# Minibinder mutations against a phage protein

The target was a phage protein, or possibly one domain of it.

Target sequence: MTAAVGFPDAEQVAENLLADLGYACKWLPDDLEANLPVLLVTRIGGTDDGVTDRAEVQVDVWHVDRPQAWALASKVRDRINVLASGGDVAGVWVDHARVLVAGQQIPTENPDDRRVVQTVRIDMRPPL

Starting minibinder sequence: MTKEEALEILEELAEDPDIDLAERFGGSNEEKLEPLLTAAIVAYQLGDGDLDNKVWDAMHEVFNDLYDEDPEAAKAFAERMVEAFKAQ

Here is the predicted structure of the unmutated complex.
Amino acid sequence: MTAAVGFPDAEQVAENLLADLGYACKWLPDDLEANLPVLLVTRIGGTDDGVTDRAEVQVDVWHVDRPQAWALASKVRDRINVLASGGDVAGVWVDHARVLVAGQQIPTENPDDRRVVQTVRIDMRPPL
Amino acid sequence: MTKEEALEILEELAEDPDIDLAERFGGSNEEKLEPLLTAAIVAYQLGDGDLDNKVWDAMHEVFNDLYDEDPEAAKAFAERMVEAFKAQ
Repeated sequence: MTAAVGFPDAEQVAENLLADLGYACKWLPDDLEANLPVLLVTRIGGTDDGVTDRAEVQVDVWHVDRPQAWALASKVRDRINVLASGGDVAGVWVDHARVLVAGQQIPTENPDDRRVVQTVRIDMRPPL
Repeated sequence: MTKEEALEILEELAEDPDIDLAERFGGSNEEKLEPLLTAAIVAYQLGDGDLDNKVWDAMHEVFNDLYDEDPEAAKAFAERMVEAFKAQ
């Protein structure tokens, strides 16, 4: 009996990939300030062709101030780019990853804009 | 670039928001980032959110281009940027 076949959870893979950079999560903590820096991962799209899942994942970073949030966003890009030729993330093989939309600020009337948003793609296949 | 020169550029930007700051400075992407950082610090000190956002948009554009060319130089700049703002 073959076990059920499915693609890895892209949000879990992204969370594991980024876990040493800060508080990586799929849901914002109730006390954001107490957990900074925070990295929120959200699958916003992407499709599979039955062989490869090409997930589009939004990565939001918050830090104590805008420069540090922006620098953290840069580290996220660096981590994603390591997987451009493939790699293992906590036991899940990622075939390819890249940044689709480089870091963007979410401007507000409040000058303390500590959030930077990026969109990445993570390509995965079902485990054998 | 001096802070006085950065103030003059920010005053020009306030009067003409269509100025392309990323093209205002010559040289390589790495060379452009130094005056942009100075402008970002001055905009931060002024507390003007609109000017601050415009400078950061330009700096972000140039930074992304630098990252594509030379990721190590971009990472080094990001570290200098954080330290520069801490010194304020």

All structures and outcomes came from computing and comparing predicted complexes, and none was measured.

## Around target Arg66 and Pro67

The first design, with tyrosine in place of the binder's Asn53 and isoleucine in place of Val82, came out behind the starting design in the prediction. Asn53, on helix 3, had hydrogen-bonded to target Arg66, whereas tyrosine lay against target Gln105 and Pro107 and made a backbone hydrogen bond with Gln105. On helix 4, Ile82 kept valine's contacts with target Pro67 and Gln68 and also reached Ala71. The added packing may not have repaid the lost bond to Arg66, although either mutation could have been responsible.

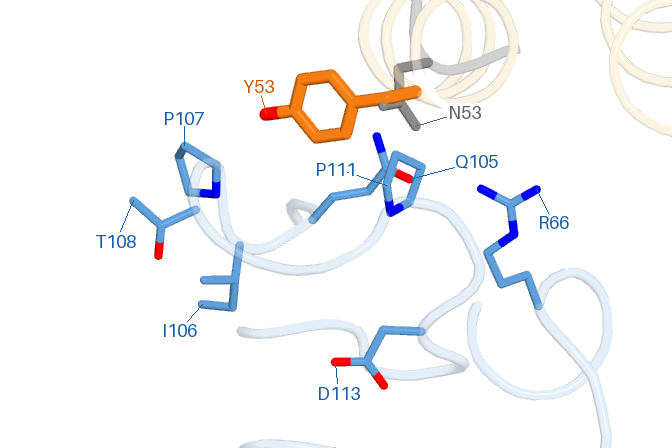
Tyrosine (orange) in place of binder Asn53 (gray), with target residues in blue, including Arg66, Gln105 and Pro107. The close-ups each come from a single predicted structure, whose polar contacts are dashed; the discussion ignores those that don't recur across predictions.

Lysine in place of the binder's Asp52, together with tyrosine in place of Met59, left the next design far behind. Asp52 had formed a salt bridge with target Arg66, while Met59, also on helix 3, had no consistent partner. The variant could not be placed reliably on the target. A positive charge facing Arg66 was a plausible cause, but the bulkier Tyr59 may have contributed.

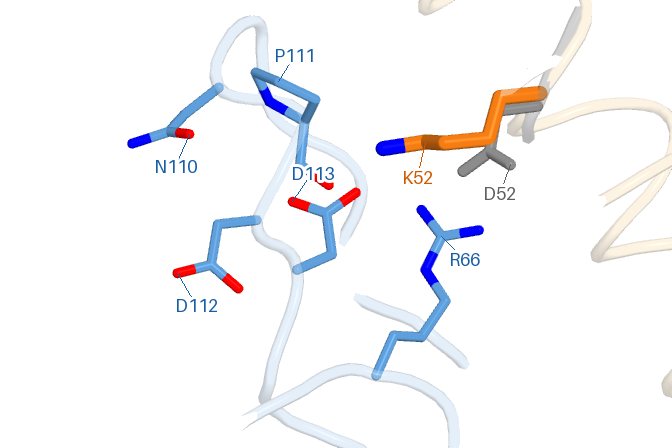
Lysine in place of binder Asp52 near target Arg66 and Asp113, with the variant laid onto the earlier design's pose.

With tyrosine in place of the binder's Trp56 as its only mutation, a design fell far behind in the prediction. The tryptophan, on helix 3, had rested against target Arg66, Pro67 and Trp70, and without it no dependable binding arrangement emerged. Tyrosine's smaller ring probably could not cover the same surface. The starting design remained the best so far.

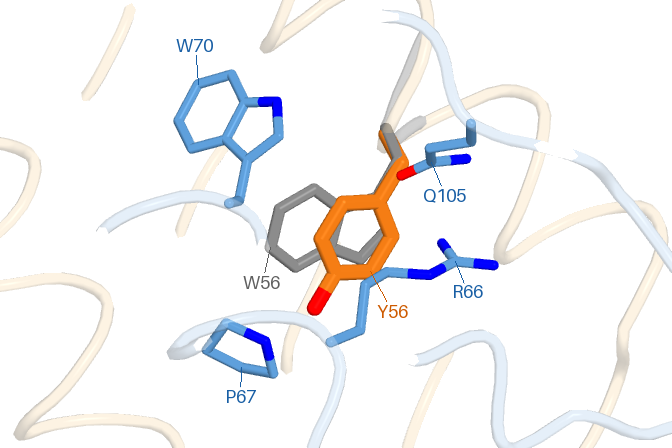
Tyrosine in place of binder Trp56 near target Arg66, Pro67 and Trp70, with the variant laid onto the earlier design's pose.

## Charged residues near target Asp78 and Asp113

Aspartate in place of the binder's Lys75, on helix 4, came out ahead and was carried forward. Lysine had packed against target Asp78 and formed a salt bridge with it. Aspartate instead hydrogen-bonded to target Ser74, with its negative charge close to that of Asp78. These contacts did not readily explain the gain, since an attractive charge pair had become a repulsive one.

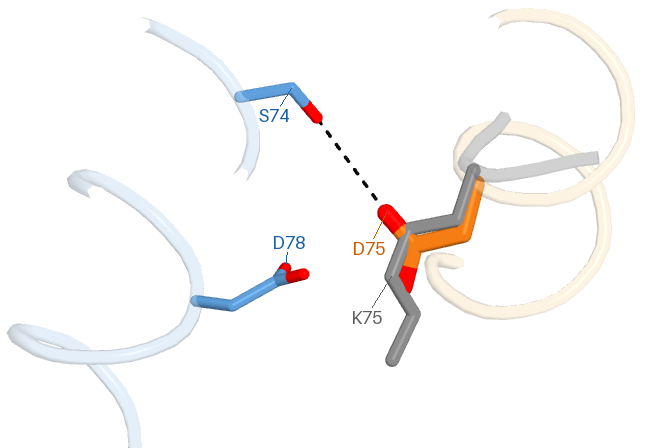
Aspartate in place of binder Lys75, with target Ser74 and Asp78.

A design adding lysine in place of the binder's Gly49 and aspartate in place of Asn53 also came out ahead, becoming the best design so far. Gly49, on helix 3, had made no lasting contact, but lysine reached a salt bridge with Asp113 in a target loop. Asp53 turned the hydrogen bond to target Arg66 into a salt bridge. The new pairings apparently outweighed the like charges now close together: binder Lys49 with target Arg66, and binder Asp52 with target Asp113. Both mutations were kept, their separate shares unknown.

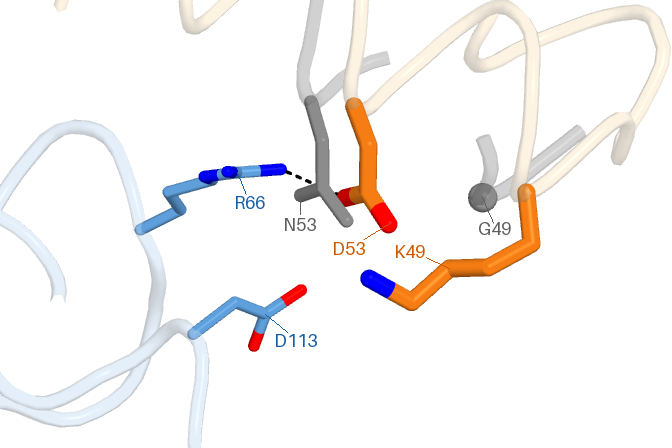
Lysine in place of binder Gly49 and aspartate in place of Asn53, with target Arg66 and Asp113.

## Helix 3 beside target Arg77 and Asp78

Asparagine in place of the binder's Tyr67 came out far behind the best design so far. Tyrosine had packed against target Arg77 and Asp78 and hydrogen-bonded to Asp78, including its backbone, and to Asn81. Asparagine only grazed this patch. Although it could form hydrogen bonds, it was probably too short to reach the same partners.

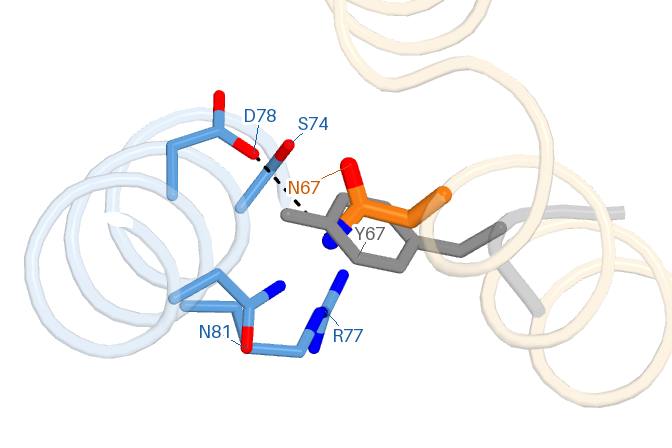
Asparagine in place of binder Tyr67, with target Ser74, Arg77, Asp78 and Asn81.

The prediction also put methionine in place of the binder's Tyr67, combined with asparagine in place of Ala78, far behind. Methionine preserved the packing against target Arg77 and Asp78 but none of tyrosine's hydrogen bonds. On helix 4, Asn78 kept alanine's contact with target Ala71 and hydrogen-bonded to Ser74, while binder Asp75 lost its own bond to that serine. Packing alone seemed insufficient at position 67, though a polar residue at 78 may also have been costly.

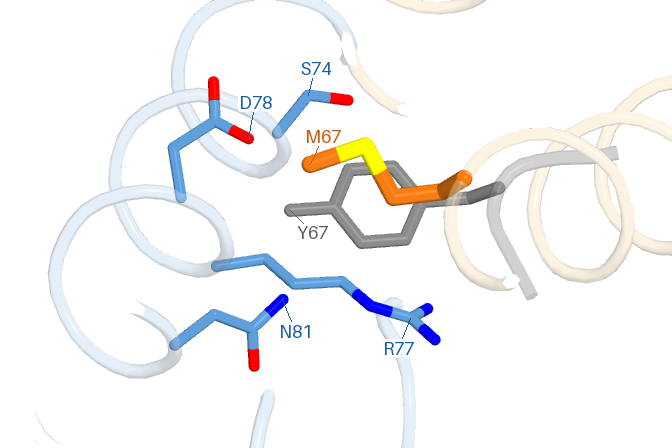
Methionine in place of binder Tyr67, with target Ser74, Arg77, Asp78 and Asn81.

Arginine in place of the binder's Lys49, with isoleucine in place of Tyr67, likewise finished far behind. Despite keeping the positive charge, Arg49 lost the salt bridge to target Asp113 and merely brushed Pro111. Ile67 packed only against target Arg77 and made no hydrogen bonds. Both losses may have mattered, and the result fitted a need for tyrosine's combination of reach, ring and hydroxyl.

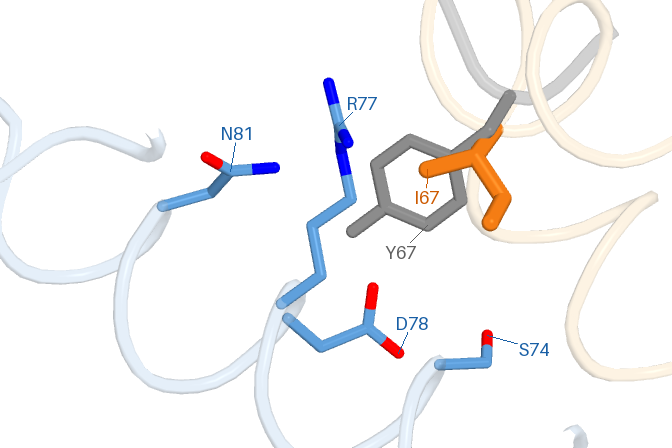
Isoleucine in place of binder Tyr67, with target Ser74, Arg77, Asp78 and Asn81.

## Contacts with target Arg66, Gln68 and Asp78

Asparagine in place of the binder's Asp53 and lysine in place of Asp75 restored two starting residues, and the design came out behind. Position 53 went from a salt bridge with target Arg66 back to a hydrogen bond. Lys75 gave up the bond to target Ser74 and regained its packing and salt bridge with Asp78. This agreed with the earlier preference for Asp75, but did not isolate the value of Asp53.

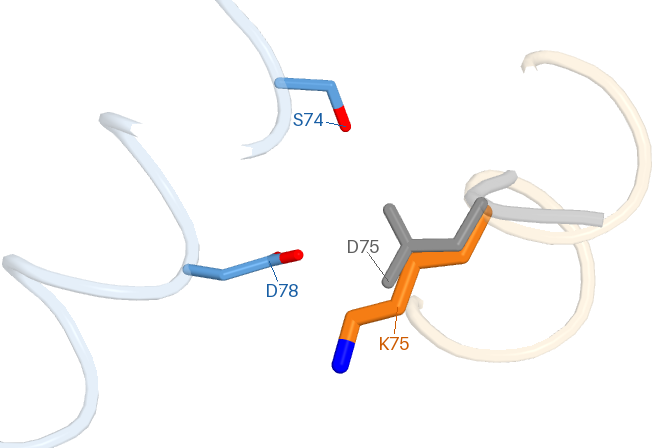
Lysine in place of binder Asp75, with target Ser74 and Asp78.

Glutamate in place of the binder's Lys86 came out about level with the best design so far and was not kept. Either side chain, near the end of helix 4, only skimmed target Gln68, which probably explained why reversing the charge mattered so little.

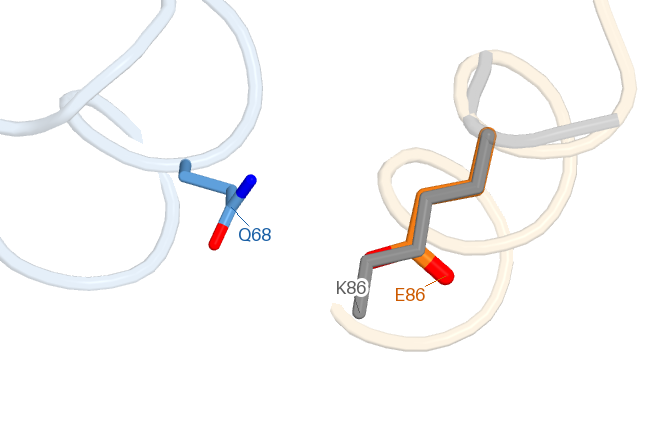
Glutamate in place of binder Lys86, with target Gln68.

## The target helix from Pro67 to Asn81

A design carrying isoleucine in place of the binder's Ala78 and serine in place of Val82 landed far behind in the prediction. Ile78 lay against target Trp70 and Ser74, where alanine had met Ala71. Ser82 lost valine's packing against target Pro67 and Gln68 and scarcely reached Ala71. Binder Tyr67 also lost its hydrogen bonds to target Asp78. Removing the nonpolar valine may have unsettled helix 4, though the mutations were not separated.

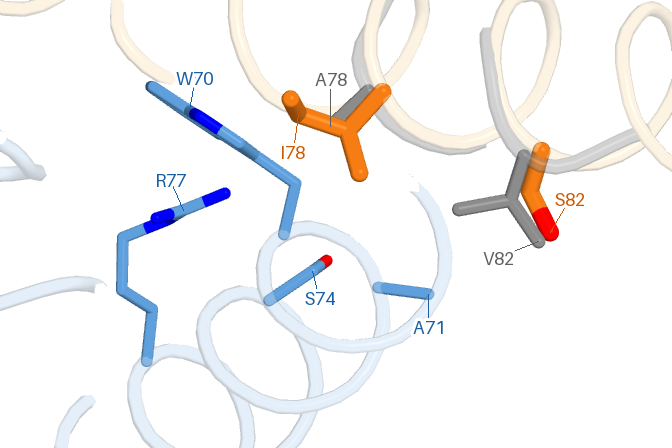
Isoleucine in place of binder Ala78 and serine in place of Val82 near target Trp70, Ala71 and Ser74, with the old binder laid onto the new pose.

Aspartate in place of the binder's Phe63, with valine in place of Ala78, came out ahead, and both were carried forward. On helix 3, phenylalanine's packing against target Ser74 gave way to a salt bridge between Asp63 and target Arg77. Val78 kept the contact with target Ala71 and extended to Ser74, perhaps filling space that phenylalanine had vacated. Binder Asp75 also gained a salt bridge with Arg77. Binder Tyr67 shifted its packing from target Asp78 to Asn81, losing its hydrogen bonds to Asn81 and the Asp78 backbone but keeping the one to the Asp78 side chain. Neither mutation could be credited alone.

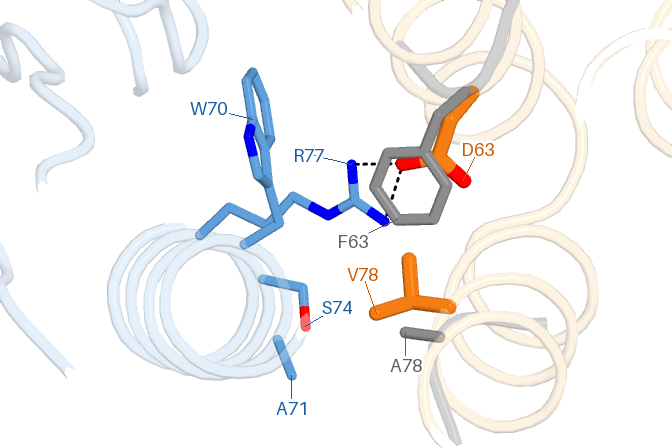
Valine in place of binder Ala78 and aspartate in place of Phe63, with target Trp70, Ala71, Ser74 and Arg77.

Leucine in place of the binder's Tyr67 and phenylalanine in place of Val78 put the next design far behind. The prediction settled on no trustworthy complex, leaving no new contacts to interpret. Leucine could not have supplied tyrosine's hydrogen bond to target Asp78, and phenylalanine may have been too bulky for valine's place against target Ala71 and Ser74.

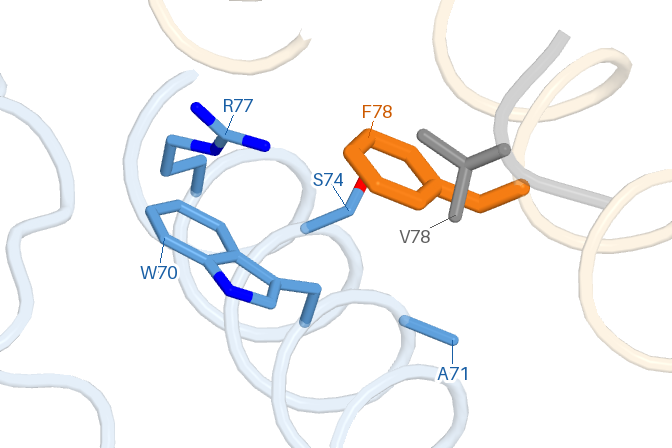
Phenylalanine in place of binder Val78, with target Trp70, Ala71, Ser74 and Arg77.

## Around target Arg77 and the edges of the interface

With phenylalanine in place of the binder's Lys49 and arginine in place of Asn64, the design came out behind. Phe49 exchanged the salt bridge to target Asp113 for packing against Pro111. Arg64, on helix 3, still touched target Ala102 but lost asparagine's hydrogen bond to Arg77, an unsuitable partner for another positive side chain. Either lost polar contact could have accounted for the setback.

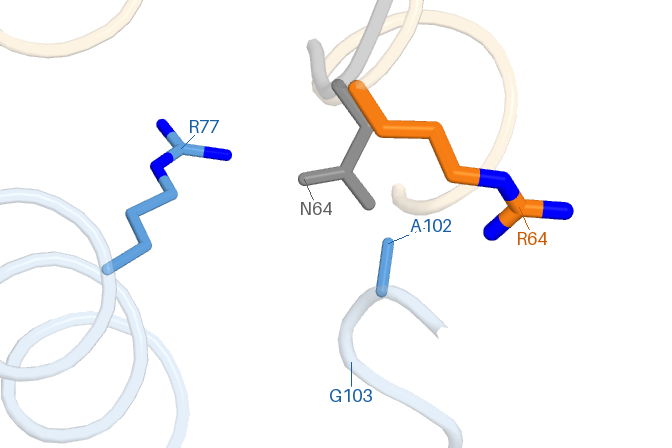
Arginine in place of binder Asn64, with target Arg77, Ala102 and Gly103.

Asparagine in place of the binder's Asp16, paired with glutamate in place of Lys86, made no appreciable difference in the prediction. Neither position 16, in a loop, nor position 86 engaged the target consistently before or after. The mutations were not retained.

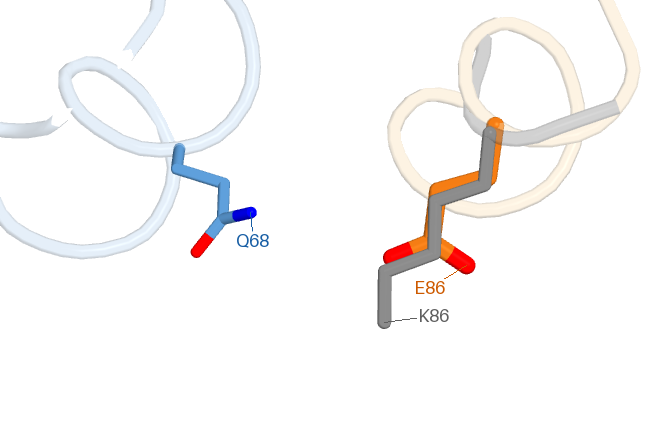
Glutamate in place of binder Lys86, with target Gln68.

A design with asparagine in place of the binder's Asp63 and isoleucine in place of Val78 came out roughly even, and the best design so far stood. Asn63 made no stable contact, and Ile78 touched target Ala71 but no longer Ser74. Binder Asp63 and Asp75 no longer paired with target Arg77, but binder Asp68 did, possibly compensating. Binder His60 lost a hydrogen bond to target Trp70, while Tyr67 regained one to Asn81. Isoleucine's acceptability here pointed toward Ser82 as the problem in the earlier Ile78 design, although position 63 also differed.

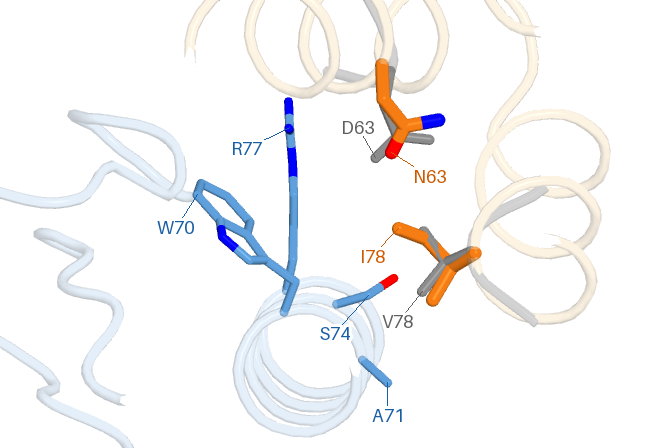
Isoleucine in place of binder Val78 and asparagine in place of Asp63, with target Trp70, Ala71, Ser74 and Arg77.

Phenylalanine in place of the binder's Asn64, with asparagine in place of Met81, came out far behind. Phe64 packed against target Arg77 and Ala102 but lacked the hydrogen bond to Arg77. On helix 4, Asn81 met target Trp70 instead of covering Pro67 as methionine had. New packing elsewhere, including binder Met59 against target Trp70, evidently did not compensate. Trading polar for nonpolar chemistry, or the reverse, may have hurt at either site.

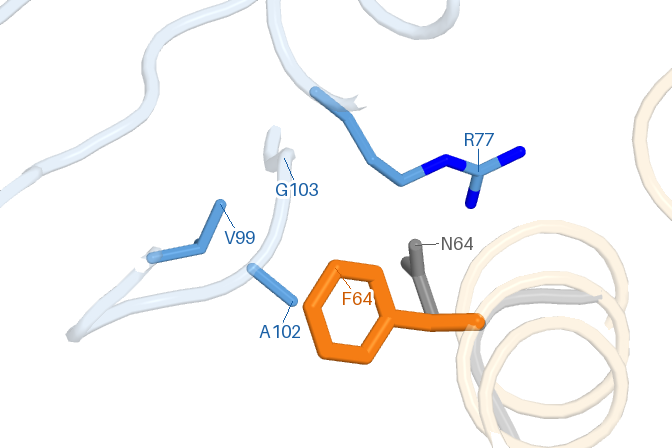
Phenylalanine in place of binder Asn64, with target Arg77, Val99, Ala102 and Gly103.

## What the predictions favored

The best design overall carried Lys49, Asp53, Asp63, Asp75 and Val78. It came out far ahead of the starting design, with a confidently predicted interface.

Final minibinder sequence: MTKEEALEILEELAEDPDIDLAERFGGSNEEKLEPLLTAAIVAYQLGDKDLDDKVWDAMHEVDNDLYDEDPEAADAFVERMVEAFKAQ

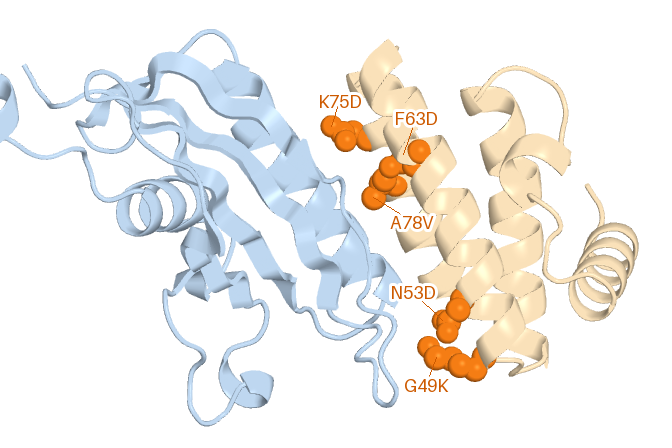
The whole final complex, with the target pale blue, the binder pale orange and side chains differing from the start as orange spheres.

The predictions favored a binder that presented helices 3 and 4 to the target helix running from Arg66 to Asn81. Binder Trp56 and Tyr67 had the clearest support, since replacing either alone caused a large loss. Position 56 appeared to need a broad ring over target Arg66, Pro67 and Trp70, and position 67 a ring whose hydroxyl could reach target Asp78. Binder His60 also met Trp70, though it was never varied. The nonpolar binder residues Met81, Val82 and Phe85 covered target Pro67, and a modest branched side chain at binder position 78 suited target Ala71.

Around this core, the favored designs offered binder Asp52 and Asp53 to target Arg66, and Lys49 to target Asp113. Target Arg77 took a hydrogen bond from binder Asn64 and acidic partners from among positions 63, 68 and 75, with Asp63 apparently replaceable. Aspartate was preferred to lysine at 75 despite the nearby target Asp78, while binder positions 16 and 86 tolerated the changes tried.

The predictions argued most directly against replacing binder Trp56 or Tyr67. On the weaker evidence of paired mutations, they also disfavored positive charges at 52 or 64, aromatic residues at 49, 53, 64 or 78, and small polar side chains at 78, 81 or 82.